Engineer: The target is a CdiI immunity protein domain-containing protein from Gammaproteobacteria, possibly just one domain of it. Its site combines a strand near the N-terminus with the C-terminal helix.

The target sequence is: MANLVLVIDGLKIGTLSSPTYIPSFMNSLESLLVEEIYFCEKMDKDLFHEIIREGKLENENIFTLEETFDDFMKRCIRDRENFYFYFKLYEEHFFSYENITVNTPMIKIVSINKFVEFLNELKSYFQ

The starting minibinder, 92 residues long, is: MKKTKEEKKKEFEEAIEEVKKILEENGFEYEIKKEETENVIELEIKIRDKNGEKFSYHTVAKLGDEGPYPIFNLNDSGDEKILKKIKKRLSQ

Computed backbone of the complex, before any changes:
């Protein structure tokens, strides 16, 4: 168990106010790399924004982490080079979040290589 | 031999000053936001390079016995070399 927060290119997700069960959290993150449901052969920034505007991510490409991250809607698409993350803080949320506007989409595009490096850092910390 | 909260705080403040020097010596502009509670100091460093590109680093220093309170940064933007130096200096 650890009170952990993830920061993705400046976007804070999670809370230090309640502990997270690390084994399940790690498994959920690792699944993003391997599960076919997240994979799209070719994606780009413009197409991702169009998918969001059309509301297609409301019920697709859903991922969960641990309960301590449930205040955020979480979606992702993975292609061969990048993750395309979509986050939104629910209006009804349990914890407090500074400088995050509710119901406002927040988008982060990160390379697979950087995600793998990040995952290895997490694994090393929790060993 | 247990460090006091004041000793931990002093060590963290010294590390922050070293990070400021590193940023200044490498031509970065920065803004530091620090929030202290009884048990932790939360730190956000907002950085701008000479091309106007912005990135940030977030961390926490534990003062009390509660925890752990890890903050993990996935940085795909920003200067990787500087981020590694900051992380190394702020990691206790």
């Amino acid at each position: 168990m650890a009170n952990l927060v993830l920061v993705i290119d400046g976007l804070k997700i999670g809370t230090l106010s309640s502990p997270t069960y690390i084994p399940s959290f790690m498994n959920s993150l690792e699944s993003l790399l391997v599960e076919e449901i997240y994979f799209c052969e070719k994606m780009d920034k413009d197409l991702f924004h169009e998918i969001i505007r059309e509301g297609k991510l409301e019920n697709e490409n859903i991922f969960t982490l641990e309960e301590t991250f449930d205040d955020f809607m979480k979606r992702c698409i993975r292609d061969r080079e990048n993750f395309y993350f979509y986050f939104k803080l629910y209006e009804e949320h349990f914890f407090s979040y500074e400088n995050i506007t509710v119901n406002t989409p927040m988008i982060k595009i990160v390379s697979i290589n950087k995600f793998v490096e990040f995952l290895n850092e997490l694994k090393s910390y929790f060993q | 031999m247990k460090k006091t909260k004041e000793e931990k705080k002093k060590e963290f403040e010294e590390a922050i000053e070293e990070v400021k020097k590193i940023l200044e010596e490498n031509g970065f502009e920065y803004e530091i936001k620090k929030e202290e509670t009884e048990n932790v100091i939360e730190l956000e460093i907002k950085i701008r390079d000479k091309n106007g590109e912005k990135f940030s680093y977030h961390t926490v220093a534990k003062l009390g016995d509660e925890g752990p309170y890890p903050i993990f940064n996935l940085n795909d933007s920003g200067d990787e070399k500087i981020l590694k130096k900051i992380k190394k200096r702020l990691s206790q």

How do they meet?

Analyst: Every structure and binding effect here is a computed prediction, and none is an experimental finding. The binder's fourth strand pairs with the target strand through backbone hydrogen bonds, while binder F72 and L74 lie against a largely hydrophobic surface that includes target F118.

Engineer: What does P70A do in that fourth strand?

Analyst: It is predicted to boost binding greatly, and this design becomes the incumbent. Proline touches target A2, L4 and Y125 and forms a backbone hydrogen bond with V5. Alanine gives up A2 and L4 but adds a backbone bond with target N3, and binder P68 gains another to N3. Alanine has the amide hydrogen that proline lacks, which probably lets the strand pairing extend.

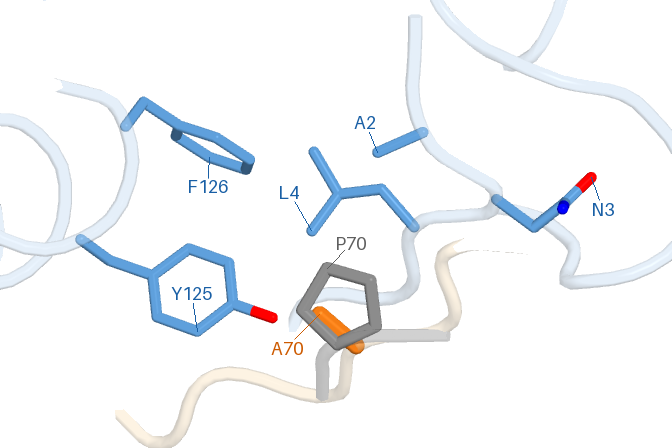
P70A beside target A2, N3, L4, Y125 and F126, with the old side chain gray, the new one orange and target residues blue. Dashes in these pictures mark polar contacts in a single prediction; the text follows the consensus of the predictions, so the two can differ.

Engineer: And N75H, in the loop after that strand?

Analyst: The score is essentially unchanged, so the incumbent stays. Asparagine and histidine both only graze target D9 and K114, apparently contributing little.

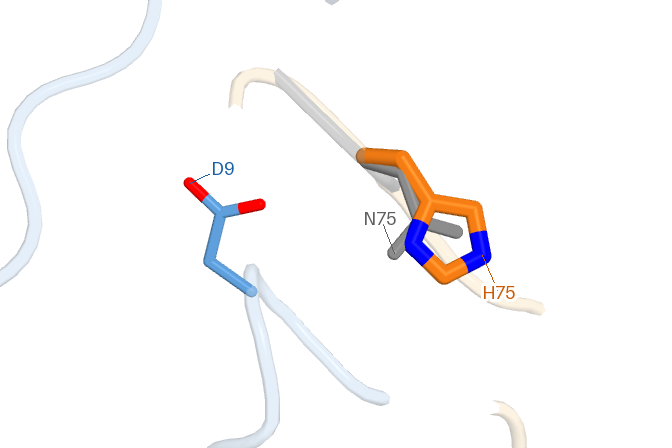
N75H near target D9.

Engineer: What about E35D in the first strand?

Analyst: It is level with the incumbent and is not kept. The shorter side chain still leaves a negative charge near target E98, so any repulsion presumably persists.

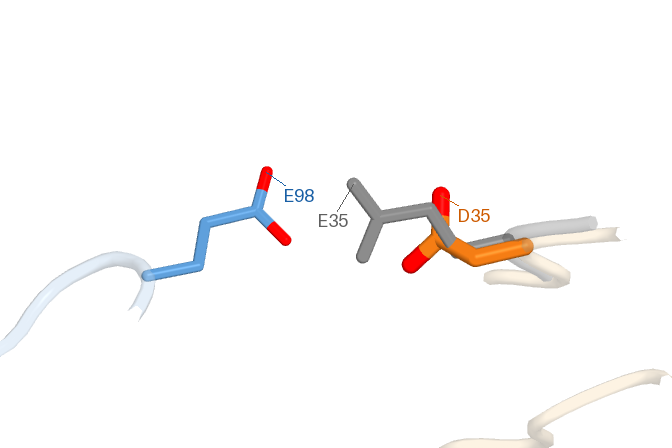
E35D with target E98.

Engineer: How does H58I fare in the third strand?

Analyst: Predicted binding hardly moves, and histidine stays. Isoleucine rests against target V7 and K12 as histidine does. Binder N73 gains contact with target V7 while binder E42 loses target L16, changes that may offset each other.

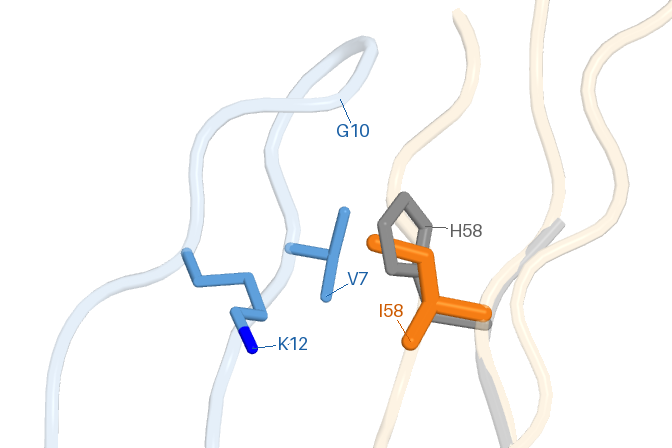
H58I beside target V7, G10 and K12.

Engineer: What happens with E42F in the second strand?

Analyst: That design is inferior to the incumbent by the score. Phenylalanine still touches target L16 but cannot make glutamate's salt bridge with target K12, a likely cause of the setback. Binder Y69 and I71 also lose contact with target L16 and V5, respectively.

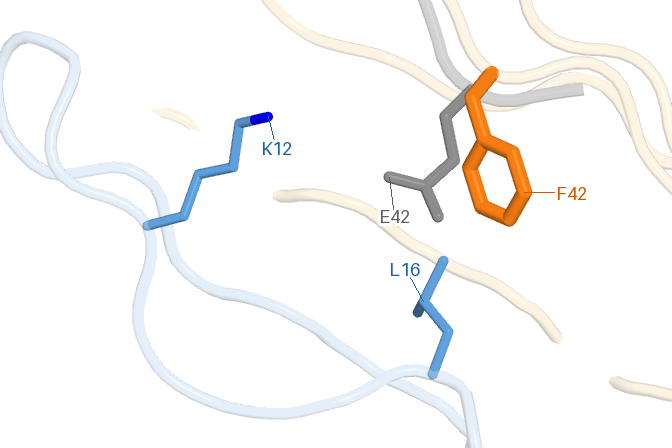
E42F with target K12 and L16.

Engineer: Back in the fourth strand, what does L74Y do?

Analyst: It is predicted to diminish binding sharply. Leucine makes backbone hydrogen bonds with target V7 and D9 and nestles among I8, V110, K114, F115 and F118. The tyrosine design cannot be placed reliably on the target, so its contacts are unknown. A larger ring with a polar tip plausibly fits this pocket poorly.

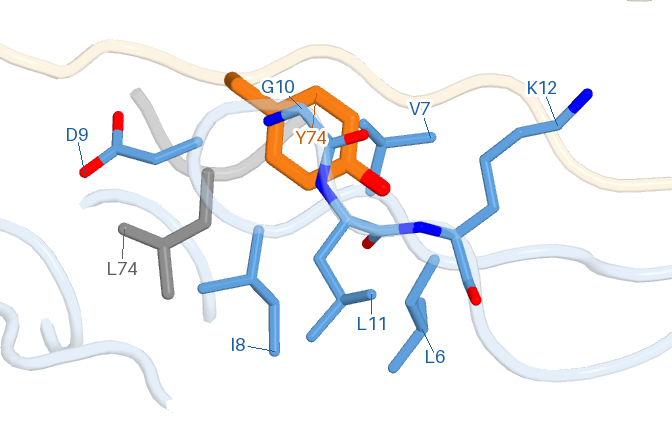
L74Y laid onto the incumbent's pose, with target L6 through K12.

Engineer: And its neighbor, with N73Y?

Analyst: By the score, it is far inferior. Asparagine only brushes target V7, F118 and E121, yet with tyrosine the binding arrangement becomes uncertain. Those light contacts do not explain the loss, though there may be little room for bulk.

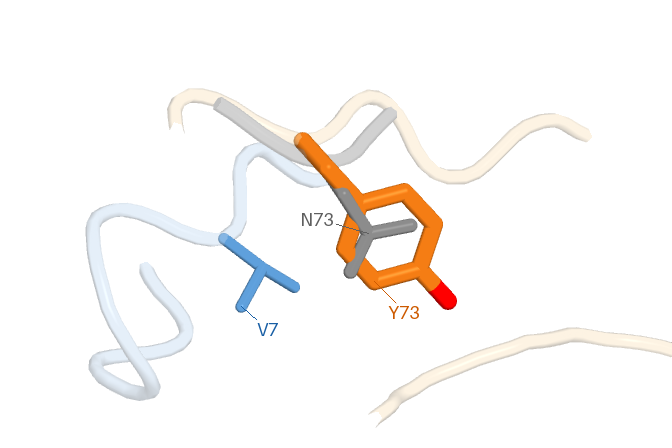
N73Y near target V7.

Engineer: What about Y69F, at the start of that strand?

Analyst: It roughly ties with the incumbent, which stays. Either ring lies against target N3 and L16, suggesting that the hydroxyl is dispensable.

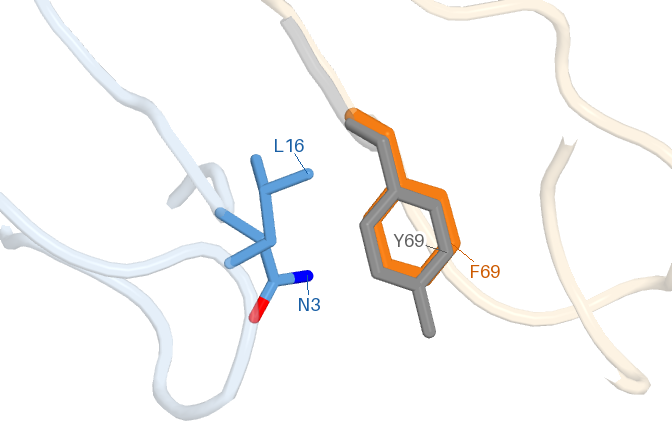
Y69F beside target N3 and L16.

Engineer: How does the replacement L74P turn out?

Analyst: Predicted binding is greatly diminished. Proline touches target L6, I8 and F118 but loses leucine's backbone bonds with V7 and D9 and its contacts with V110, K114 and F115. Binder P68 and D76 each lose a hydrogen bond too, although Y69 and N75 each gain one. Proline's constrained backbone and missing amide hydrogen probably disrupt the pairing.

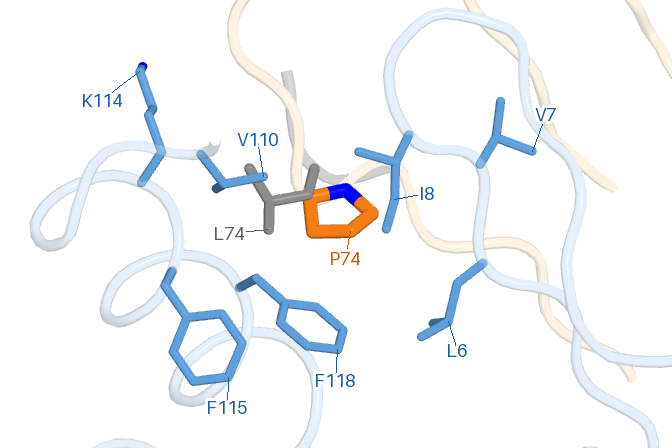
L74P among target L6, V7, I8, V110, K114, F115 and F118.

Engineer: And L74F?

Analyst: It is inferior by the score. Phenylalanine keeps leucine's backbone bonds and all its packing partners, while binder F72 loses contact with target E121. The ring may fit less comfortably and nudge the strand, though the contacts alone do not settle that.

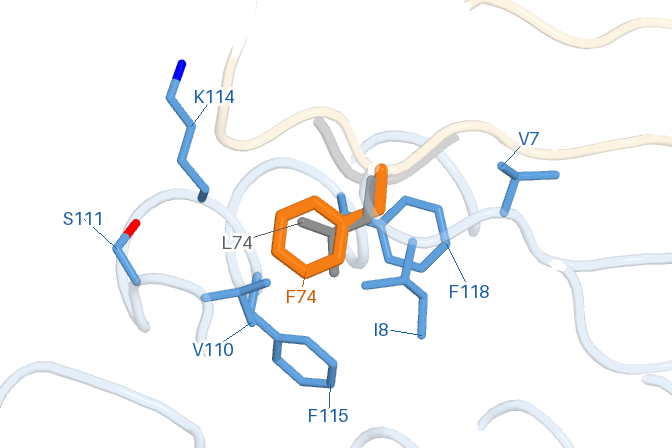
L74F with target residues including I8, V110, K114, F115 and F118.

Engineer: What does L74K give?

Analyst: A design far inferior by the score, so leucine remains. No dependable model of the complex emerges to compare with leucine's contacts. Burying a charge in that mostly hydrophobic pocket is likely to be costly.

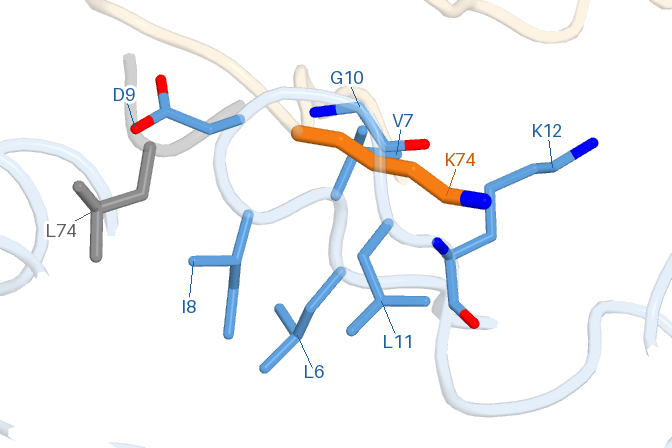
L74K superimposed on the incumbent's pose, with target L6 through K12.

Engineer: What about E14K in the first helix?

Analyst: This design is superior by the score and becomes the incumbent, carrying P70A along. Neither glutamate nor lysine touches the target consistently, so contacts do not explain the gain. The charge reversal might act through the binder's own fold or through long-range electrostatics.

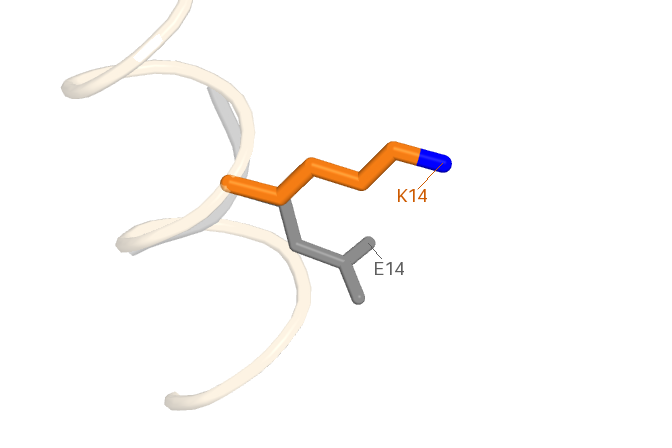
E14K, with no target residue close enough to draw.

Engineer: How does N73R fare in the fourth strand?

Analyst: It is predicted to diminish binding severely against the new incumbent. Asparagine's glancing contacts with target V7, F118 and E121 give way to a complex too uncertain to interpret. Since tyrosine also fares badly, size is a plausible shared problem.

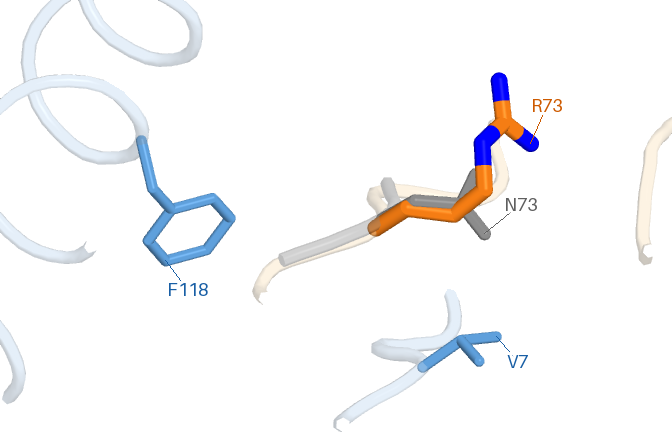
N73R near target V7 and F118.

Engineer: And N26E in the first helix?

Analyst: There is no appreciable change in the score, and it is not carried forward. Neither side chain has a lasting contact with the target, so the added charge has no evident partner there.

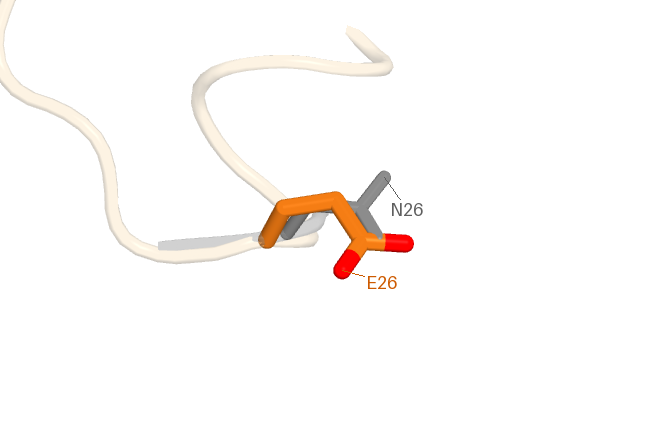
N26E, with no target residue within drawing range.

Engineer: What comes of H58R in the third strand?

Analyst: It is predicted to diminish binding. Arginine retains histidine's contacts with target V7 and K12 but brings a positive charge close to that lysine. Repulsion would explain why it suffers where neutral isoleucine is tolerated.

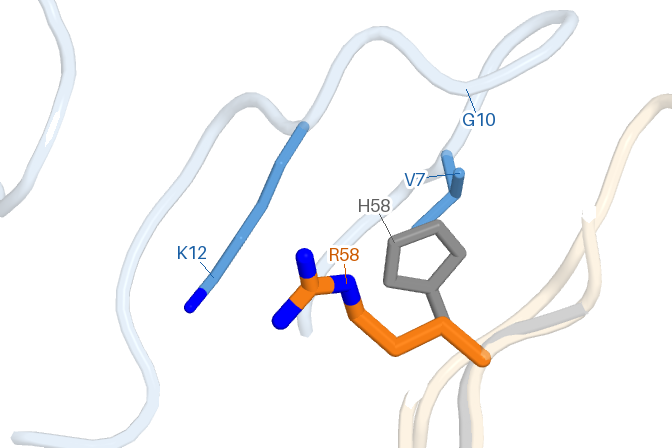
H58R beside target V7, G10 and K12.

Engineer: And N75R, in the loop?

Analyst: It is far inferior by the score. Like asparagine, arginine only skims target D9 and K114, but binder H58 loses contact with target K12, binder I71 loses target L16, and binder D76's charge no longer sits near target D9. The long, charged side chain may shift the interface in a way histidine does not.

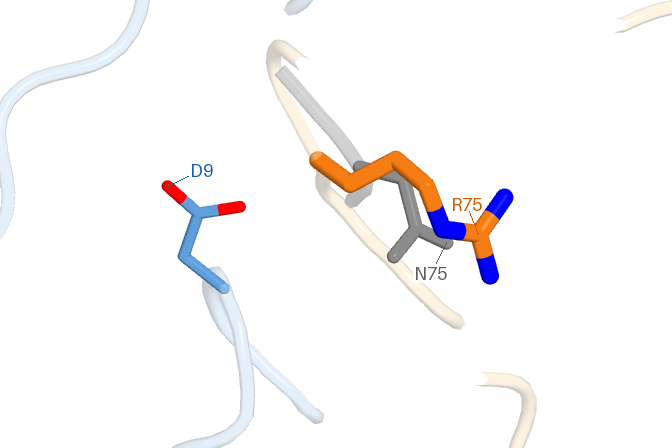
N75R near target D9.

Engineer: What does A70F do in the fourth strand?

Analyst: Predicted binding is about the same, so alanine stays. Phenylalanine preserves the backbone bonds with target N3 and V5 and the contact with Y125, and also reaches A2 and F126. However, binder F72 loses target L4 and E121, and binder L74 loses target K114. The tie suggests that backbone pairing matters more here than side-chain size.

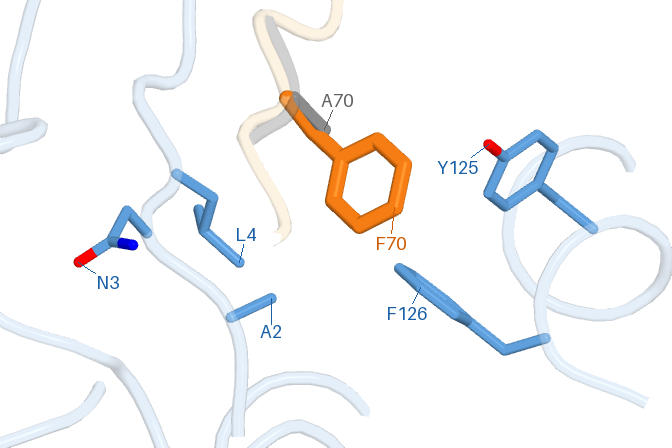
A70F beside target A2, N3, L4, Y125 and F126.

Engineer: How does E35D behave on the present incumbent?

Analyst: Again the score is about even, and glutamate is retained. Either acid sits near target E98, leaving the like-charge pairing in place.

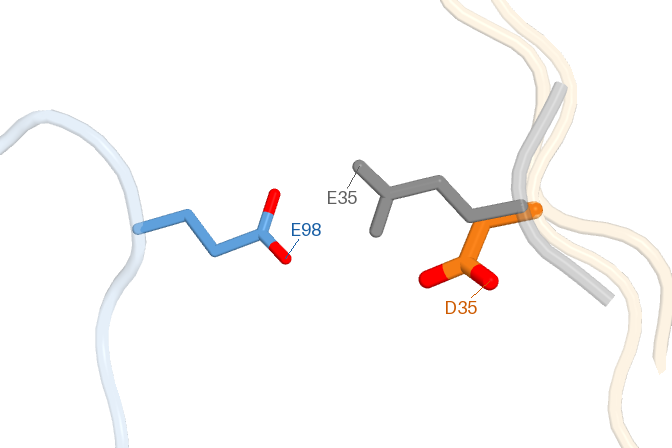
E35D alongside target E98.

Engineer: Which design is best overall?

Analyst: The one carrying P70A and E14K. It is far superior to the start by the score, and its interface is predicted with confidence.

Its sequence is: MKKTKEEKKKEFEKAIEEVKKILEENGFEYEIKKEETENVIELEIKIRDKNGEKFSYHTVAKLGDEGPYAIFNLNDSGDEKILKKIKKRLSQ

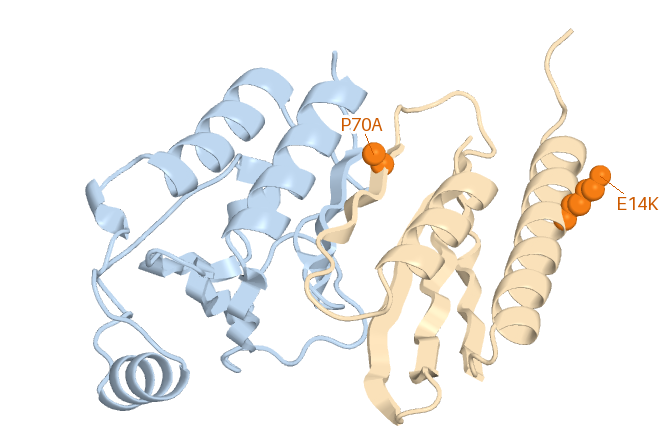
The whole final complex, with the target pale blue, the binder pale orange and the side chains changed by P70A and E14K as orange spheres.

Engineer: So what does this target want from a binder?

Analyst: The predictions favor a strand that pairs with target N3, V5, V7 and D9, using the backbone of binder positions 68, 70, 72 and 74. Position 70 appears to need an amide hydrogen, with alanine and phenylalanine serving about equally. Position 74 favors aliphatic leucine over aromatic rings, lysine or proline. Binder F72 provides broad aromatic packing, D76 and S77 make hydrogen bonds, and E80 and K87 form salt bridges with target K114 and E121, though no replacement tests these.

Near target K12, the predictions favor glutamate at binder position 42 and histidine or isoleucine at 58, while 69 accepts tyrosine or phenylalanine. Away from the interface they prefer lysine to glutamate at 14, for reasons unresolved. They argue against proline at 70 or 74, large side chains at 73, and arginine at 58 or 75. A residue that scarcely meets the target is not necessarily free to change.